Reshaping a minibinder against ribosomal protein uL29

The starting design is a helical minibinder of 88 residues that lays two helices against large ribosomal subunit protein uL29 from an unclassified Chloroflexota bacterium.

Target sequence: MKDMRRLSDNEIADQLRSAREELFDAKFRLATRQLKNFRSLPQTRRKIARLLHVMGERTTESESQSNG

Starting binder: NPPPSPEELEANKEFLYDFLFLLEAIVQAVLDIFEKAAKRAGGKARKRITRALDRFLDFMDEIEKKVVEALDDPELQKKVVEEILAAL

Modelled complex:
């Protein structure tokens, strides 16, 4: 959680993309009855929500501190 | 309460898997909406959006946990299937 704020904007975007792909893959495994580890679903959803929050914080701060 | 037949067990499992797939599809659609909304929102609106997302995920996590517990527990399966049908 704390370490997400140390990531660059590119690293946050990469982790967000990776987490979204993980959820999409899990949905495919549900459709084929192959999903066994269901704990990854809530964990990955929370990771996405956290990444979205950090992304929003950076956009807001950048706009506020322009022309410094 | 008689134990469910093998055919009833399989039908209950199929229903629970189908319901899990529906839940995941809804969550992914909602995440996409919140991502777009959060990118467009300014500070205070963004905080409301992320808080609403957290509450939504809390609700969905509770439902999913019950369904997952029932997948491998025949005694829970019928009960959980009945609860889902009553809510729909």
């Amino acid at each position: 959680m704390k370490d997400m704020r140390r990531l660059s904007d590119n690293e946050i975007a990469d982790q967000l993309r990776s987490a979204r792909e993980e959820l999409f893959d899990a949905k495919f495994r549900l459709a084929t009855r192959q999903l066994k580890n269901f704990r990854s679903l809530p964990q990955t959803r929370r990771k996405i929500a956290r990444l979205l929050h950090v992304m929003g914080e950076r956009t807001t701060e950048s706009e506020s501190q322009s022309n410094g | 309460n008689p134990p469910p037949s093998p055919e009833e067990l399989e039908a209950n499992k199929e229903f629970l898997y189908d319901f899990l797939f529906l839940l995941e599809a809804i969550v992914q659609a909602v995440l996409d909406i919140f991502e777009k909304a959060a990118k467009r929102a300014g500070g205070k609106a963004r905080k409301r959006i992320t808080r609403a997302l957290d509450r939504f995920l809390d609700f969905m996590d509770e439902i999913e946990k019950k369904v997952v517990e029932a997948l491998d527990d025949p005694e829970l399966q019928k009960k959980v299937v009945e609860e889902i049908l009553a809510a729909l």

Helix 1 sets hydrophobic side chains against the target's Leu30, Ala31 and Ile48, and acidic ones against its Arg20, Arg33 and Arg45. Helix 2 forms salt bridges with target Arg45 and Arg46 and rests on Phe38. Nothing here is measured: all structures are predicted, and each outcome reflects how the modelled interface scores.

Each design is built on the best so far, called the reference, and compared with it. Substituted residues always belong to the binder.

What happens with D58F+L71Y in helix 2, where Asp58 pairs with target Arg46 and Leu71 rests on target Phe38?

Prediction: The design scores below the starting binder, which remains the reference. It has no reliably placed complex, so contacts cannot explain the drop.

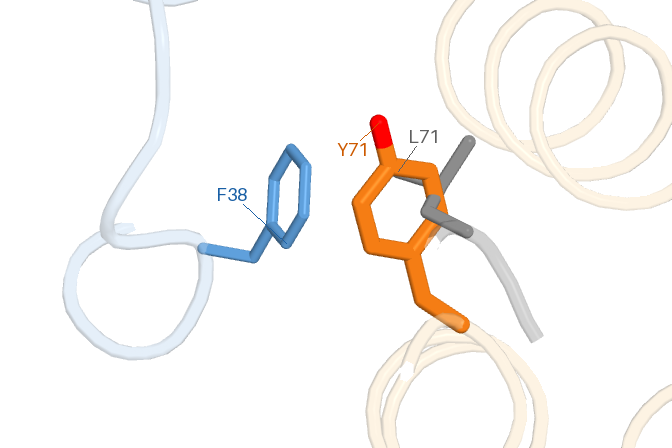
L71Y beside target Phe38, with the old side chain in gray, the new one in orange and the target in blue. Each close-up shows one of several predicted models, with close polar atoms joined by dashes; the text goes by what most predictions agree on, which may be fewer bonds.

How does E14D+E24H fare in helix 1, where Glu14 pairs with target Arg33, and Glu24 lies against target Lys27 and Leu30 while bridging to Arg45?

Prediction: It outperforms the start in silico and becomes the reference. Asp14 keeps the salt bridge. His24 retains the packing, adds target Leu23, and hydrogen bonds to that residue's backbone and to Arg45. This fuller fit may explain the gain, though neither substitution is tested alone.

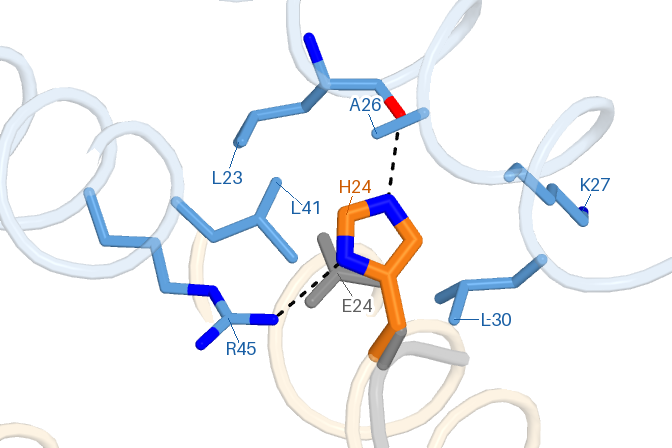
E24H among target Leu23, Lys27, Leu30 and Arg45.

What about D14W+L71W, which puts tryptophans in place of the acid paired with target Arg33 and the leucine on target Phe38?

Prediction: This pair scores far below the reference. Each ring touches the same partner as before, but position 14 loses its salt bridge and binder Leu20 leaves target Leu30. Lost charge pairing and added bulk could both contribute.

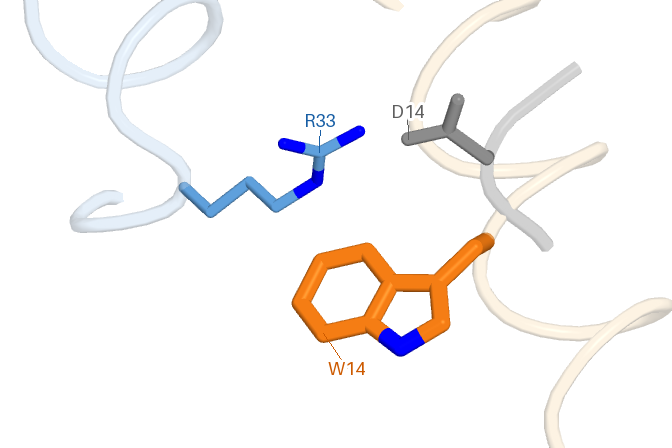
D14W next to target Arg33.

Where does L20I+L71E land, given that both leucines touch target Phe38 and Leu20, in helix 1, also meets target Leu30?

Prediction: It lands below the reference. Ile20 keeps both partners, while Glu71 leaves Phe38 and only grazes target Lys36. An acid probably suits this aromatic patch poorly, although isoleucine's branching may also matter.

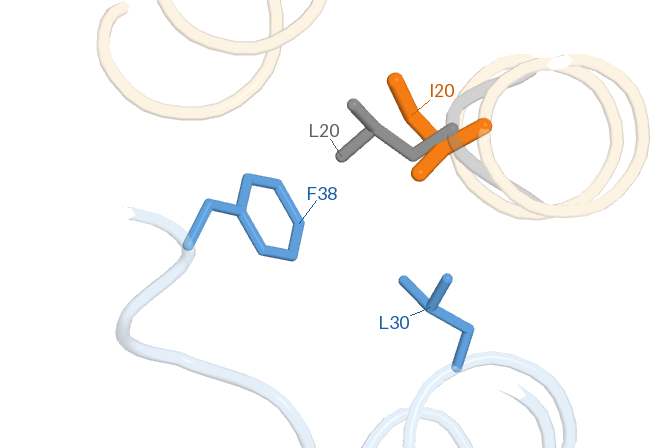
L20I with target Leu30 and Phe38.

What follows from Y17M+D61Q, when Tyr17 in helix 1 leans on target Arg33, and Asp61 in helix 2 touches target Pro42 and pairs with Arg46?

Prediction: The design underperforms by a wide margin in silico. The substitutions remove an aromatic ring and a charge, but the modelled placement is too uncertain to show why it suffers.

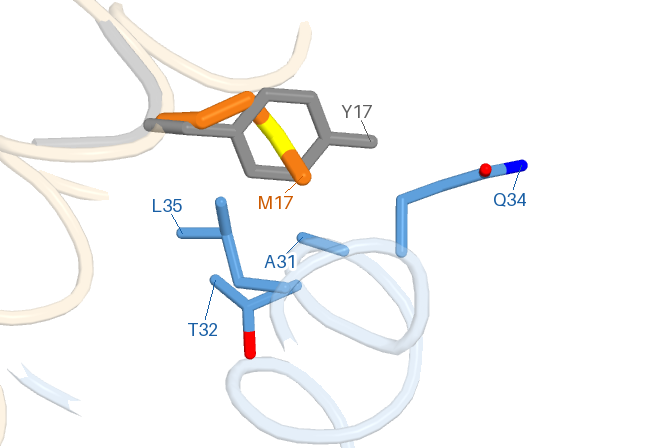
Y17M near target Ala31, Thr32, Gln34 and Leu35, with the old binder laid onto the new pose.

How does E35Y+D61E compare, lengthening that same Asp61 and replacing a helix 1 glutamate that pairs with target Arg20 and touches Leu52?

Prediction: It scores below the reference. Glu61 preserves the aspartate's contacts, whereas Tyr35 lies against target Leu16 and Leu52 without the salt bridge. The extra packing may not repay the lost charge pair.

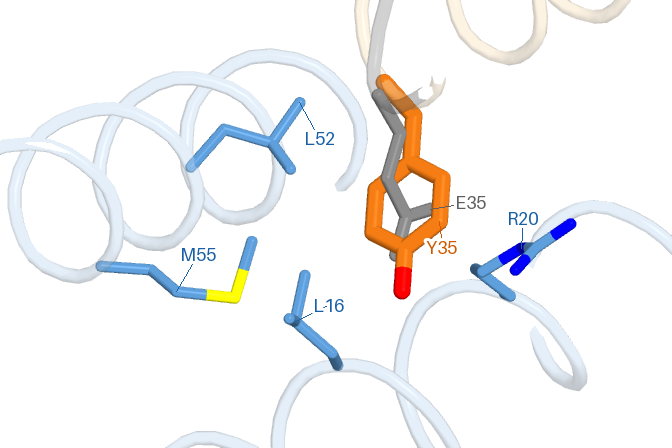
E35Y among target Leu16, Arg20, Leu52 and Met55.

What does Q28F+D58A do, with Gln28 in helix 1 touching target Leu23 and Asp58 paired with target Arg46?

Prediction: In silico, it underperforms the reference. Phe28 reaches target Leu23 and Phe24, but Ala58 has no stable partner. Again a salt bridge is traded for hydrophobic contact, plausibly a poor exchange on such a basic surface.

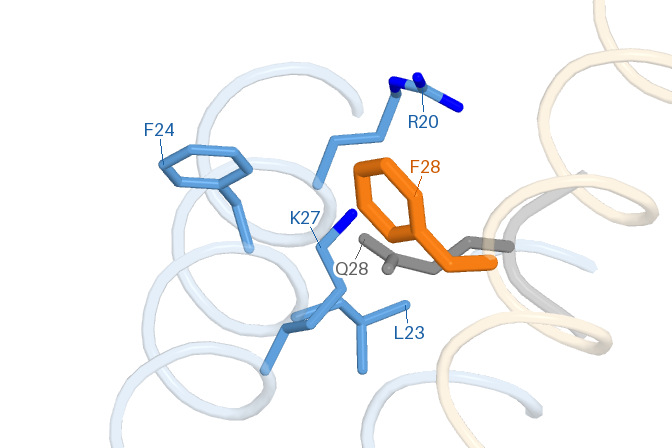
Q28F near target Leu23, Phe24 and Lys27.

And Q28E+K65R, which changes that glutamine on target Leu23 along with a helix 2 lysine that has no lasting target contact?

Prediction: This design scores far above the reference and takes its place. Glu28 forms a salt bridge with target Lys27, while Arg65 stays unengaged. Elsewhere, binder Phe34 gains target Ala49 and Leu52, and binder Tyr17 gains Leu30, although the binder's His24 and Leu71 let go of Leu23 and Phe38, respectively. The new charge pair is the likeliest cause, but the two substitutions are not separated.

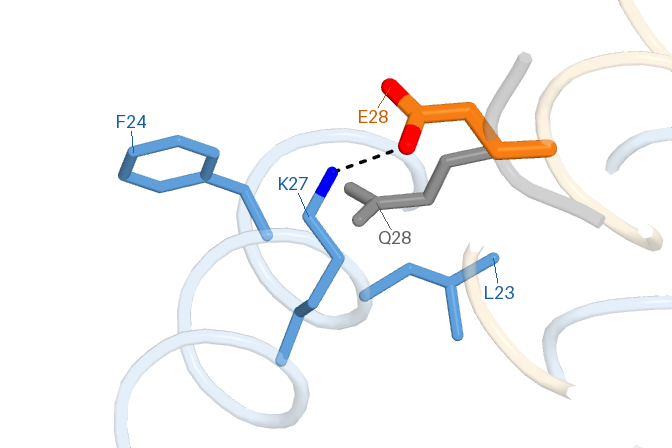
Q28E near target Leu23, Phe24 and Lys27.

What comes of L22R+D54F, where Leu22 in helix 1 has no regular partner and Asp54 in helix 2 pairs with target Arg50?

Prediction: The design scores about level with the reference, which stays. Arg22 finds no partner either, and Phe54 lies against target Arg46, Ala49 and Arg50. Here packing may make up for the missing salt bridge.

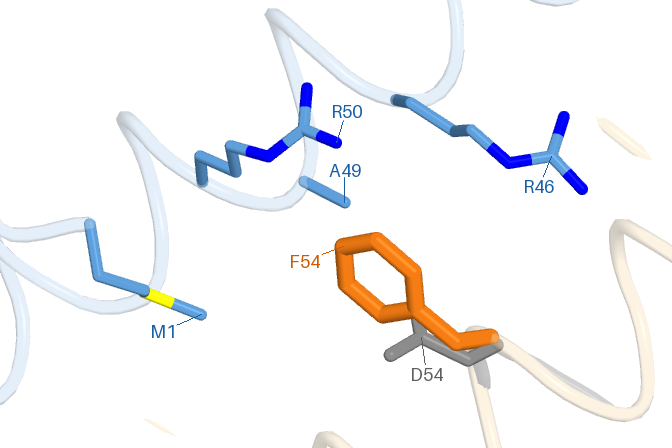
D54F against target Arg46, Ala49 and Arg50.

How does F34H+K47E do, when Phe34 in helix 1 covers target Ala49 and Leu52, and Lys47 in helix 2 just brushes target His53?

Prediction: There is little change, and neither substitution is kept. His34 holds on to Leu52 alone, and Glu47 remains marginal. A flat histidine ring may be an adequate stand-in for phenylalanine.

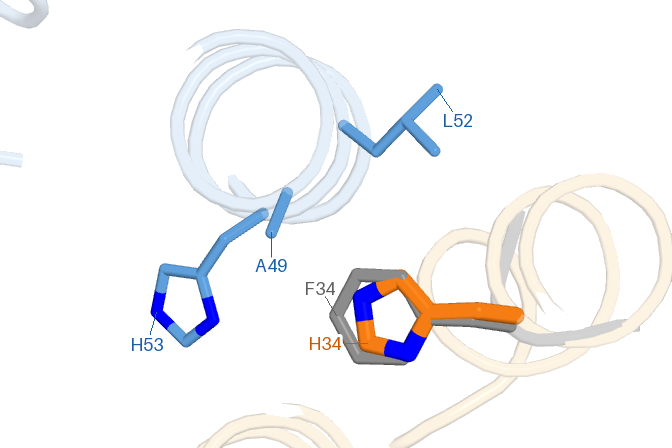
F34H beside target Ala49, Leu52 and His53.

What about F34M+E64D, which replaces that same ring and shortens a helix 2 glutamate that touches target Phe38 and pairs with Arg45?

Prediction: It falls far below the reference. Met34 makes no stable contact, and Asp64 keeps the salt bridge but loses Phe38. Reduced packing at both sites is a plausible cause.

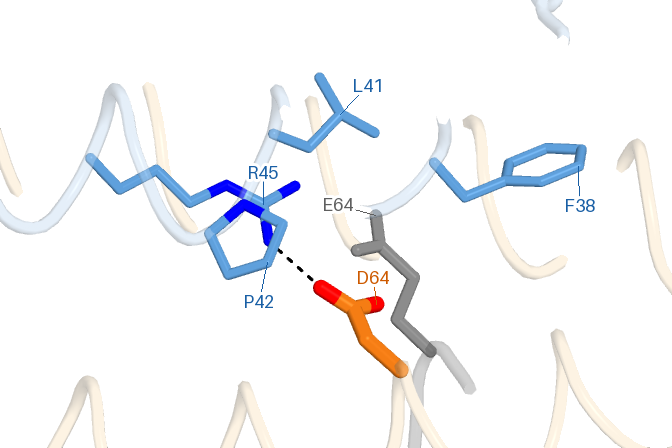
E64D near target Phe38, Leu41, Pro42 and Arg45.

What is the effect of V67T+Q77A, at positions in helices 2 and 3 that make no consistent contact with the target?

Prediction: The design roughly ties with the reference and is set aside. Neither new side chain engages the target, which probably explains the tie, though binder Leu71 regains target Phe38.

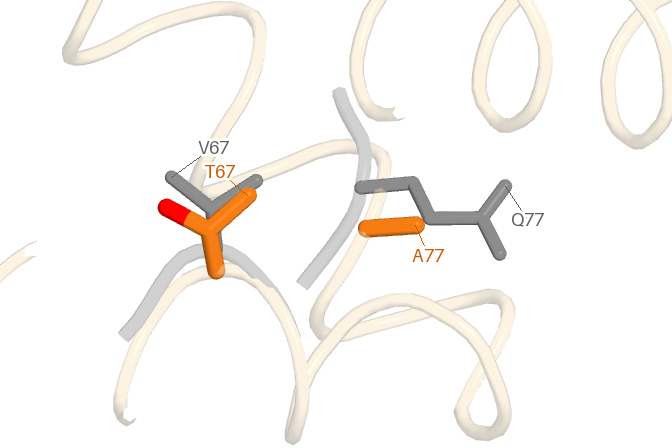
V67T+Q77A, with no target residue close enough to be drawn.

Where does L20I+D58Y come out, altering the leucine on target Leu30 and Phe38 and the aspartate paired with target Arg46?

Prediction: It underperforms heavily in silico. Ile20 keeps its partners, Tyr58 has no steady one, and binder Phe34 loses target Ala49 and Leu52. Losing the Asp58 salt bridge is a recurring suspect, but Ile20 has also appeared in a lower-scoring design before.

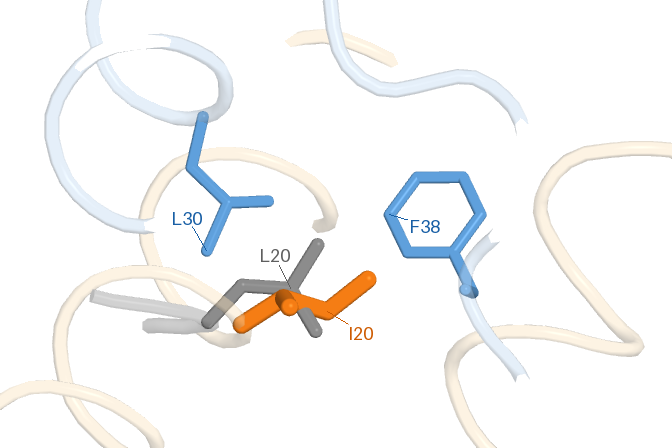
L20I beside target Leu30 and Phe38.

How does D14T+L53E fare, with Asp14 bridging to target Arg33 and Leu53 in helix 2 resting on target Ala49?

Prediction: The result is far below the reference. Both new side chains only skim those partners, and binder Asp18 also loses its bridge to Arg33, although binder Glu10 gains one. Disturbed charge pairing and an acid at a hydrophobic spot may share the blame.

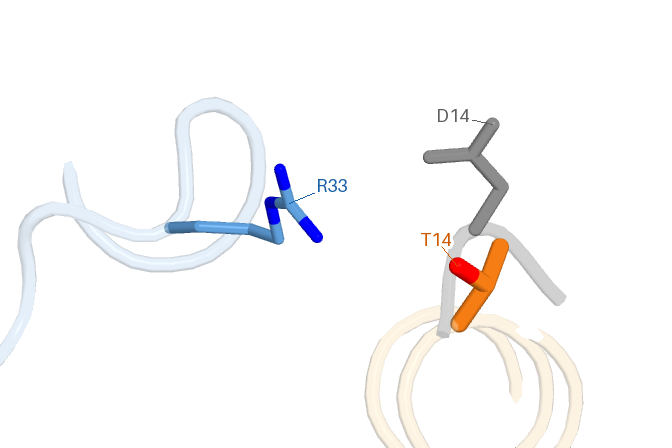
D14T next to target Arg33.

What happens with F34L+E35D, neighbours that both touch target Leu52, with the phenylalanine also on target Ala49 and the glutamate paired with target Arg20?

Prediction: This design scores far below the reference. Leu34 disengages, and Asp35 keeps Leu52 but loses the salt bridge. The smaller side chains seem to lack the necessary reach.

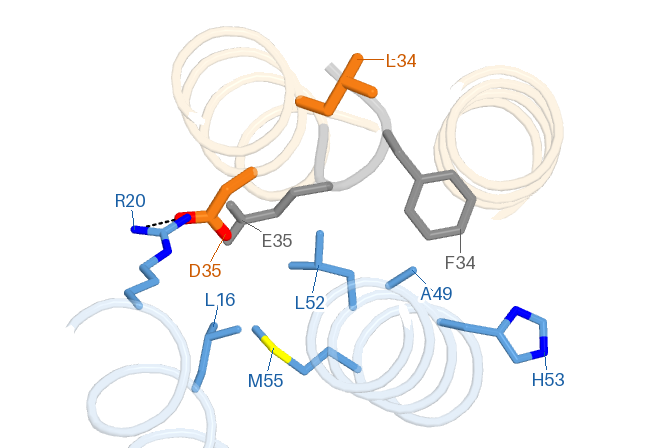
F34L+E35D near target Arg20, Ala49, Leu52 and His53.

What does L53V+D61I bring, when Leu53 sits on target Ala49, and Asp61 touches target Pro42 and pairs with its Arg45 and Arg46?

Prediction: It scores on a par with the reference and is not carried forward. Val53 only grazes Ala49, and Ile61 keeps Pro42 while giving up both salt bridges. Neighbouring binder acids may satisfy those arginines, and new contacts from binder Tyr17 to target Leu35 and the Arg33 backbone could compensate.

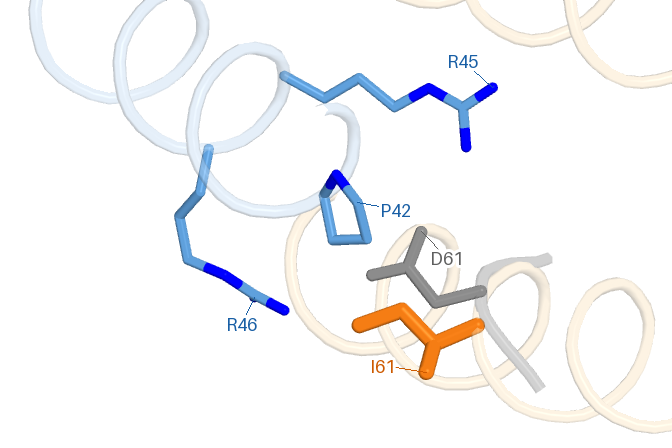
D61I with target Pro42, Arg45 and Arg46.

The best design overall carries E14D+E24H+Q28E+K65R. It scores far above the start, and its interface is predicted with confidence.

Final binder: NPPPSPEELEANKDFLYDFLFLLHAIVEAVLDIFEKAAKRAGGKARKRITRALDRFLDFMDEIERKVVEALDDPELQKKVVEEILAAL

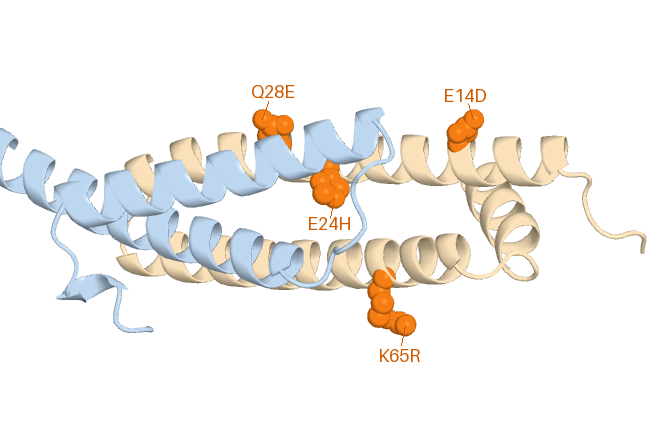
The whole final complex, with the target in pale blue, the binder in pale orange and the side chains that differ from the start as orange spheres.

Against this target, the predictions favor two helices that combine hydrophobic packing with well-placed acids. On helix 1, that means Asp14 and Asp18 facing target Arg33, Glu28 facing target Lys27, and Asp32 and Glu35 facing target Arg20. On helix 2, Asp58 meets target Arg46 and Glu64 meets target Arg45. Histidine at binder position 24 offers both packing and a hydrogen bond. The hydrophobic contacts include Leu20 on target Leu30 and Phe38, Leu31 on target Ile48, a ring at position 34 on target Leu52, and a nonpolar side chain at 53 near target Ala49.

Because substitutions come in pairs, lessons about single positions are inferences. The acids at binder positions 54 and 61 appear replaceable by hydrophobic residues that keep touching the target. The predictions disfavor designs that remove the acid at 14 or 58, shorten the glutamate at 35 or 64, swap the ring at 17 or 34 for an aliphatic chain, replace Leu20 or Leu71, or put an acid at 53.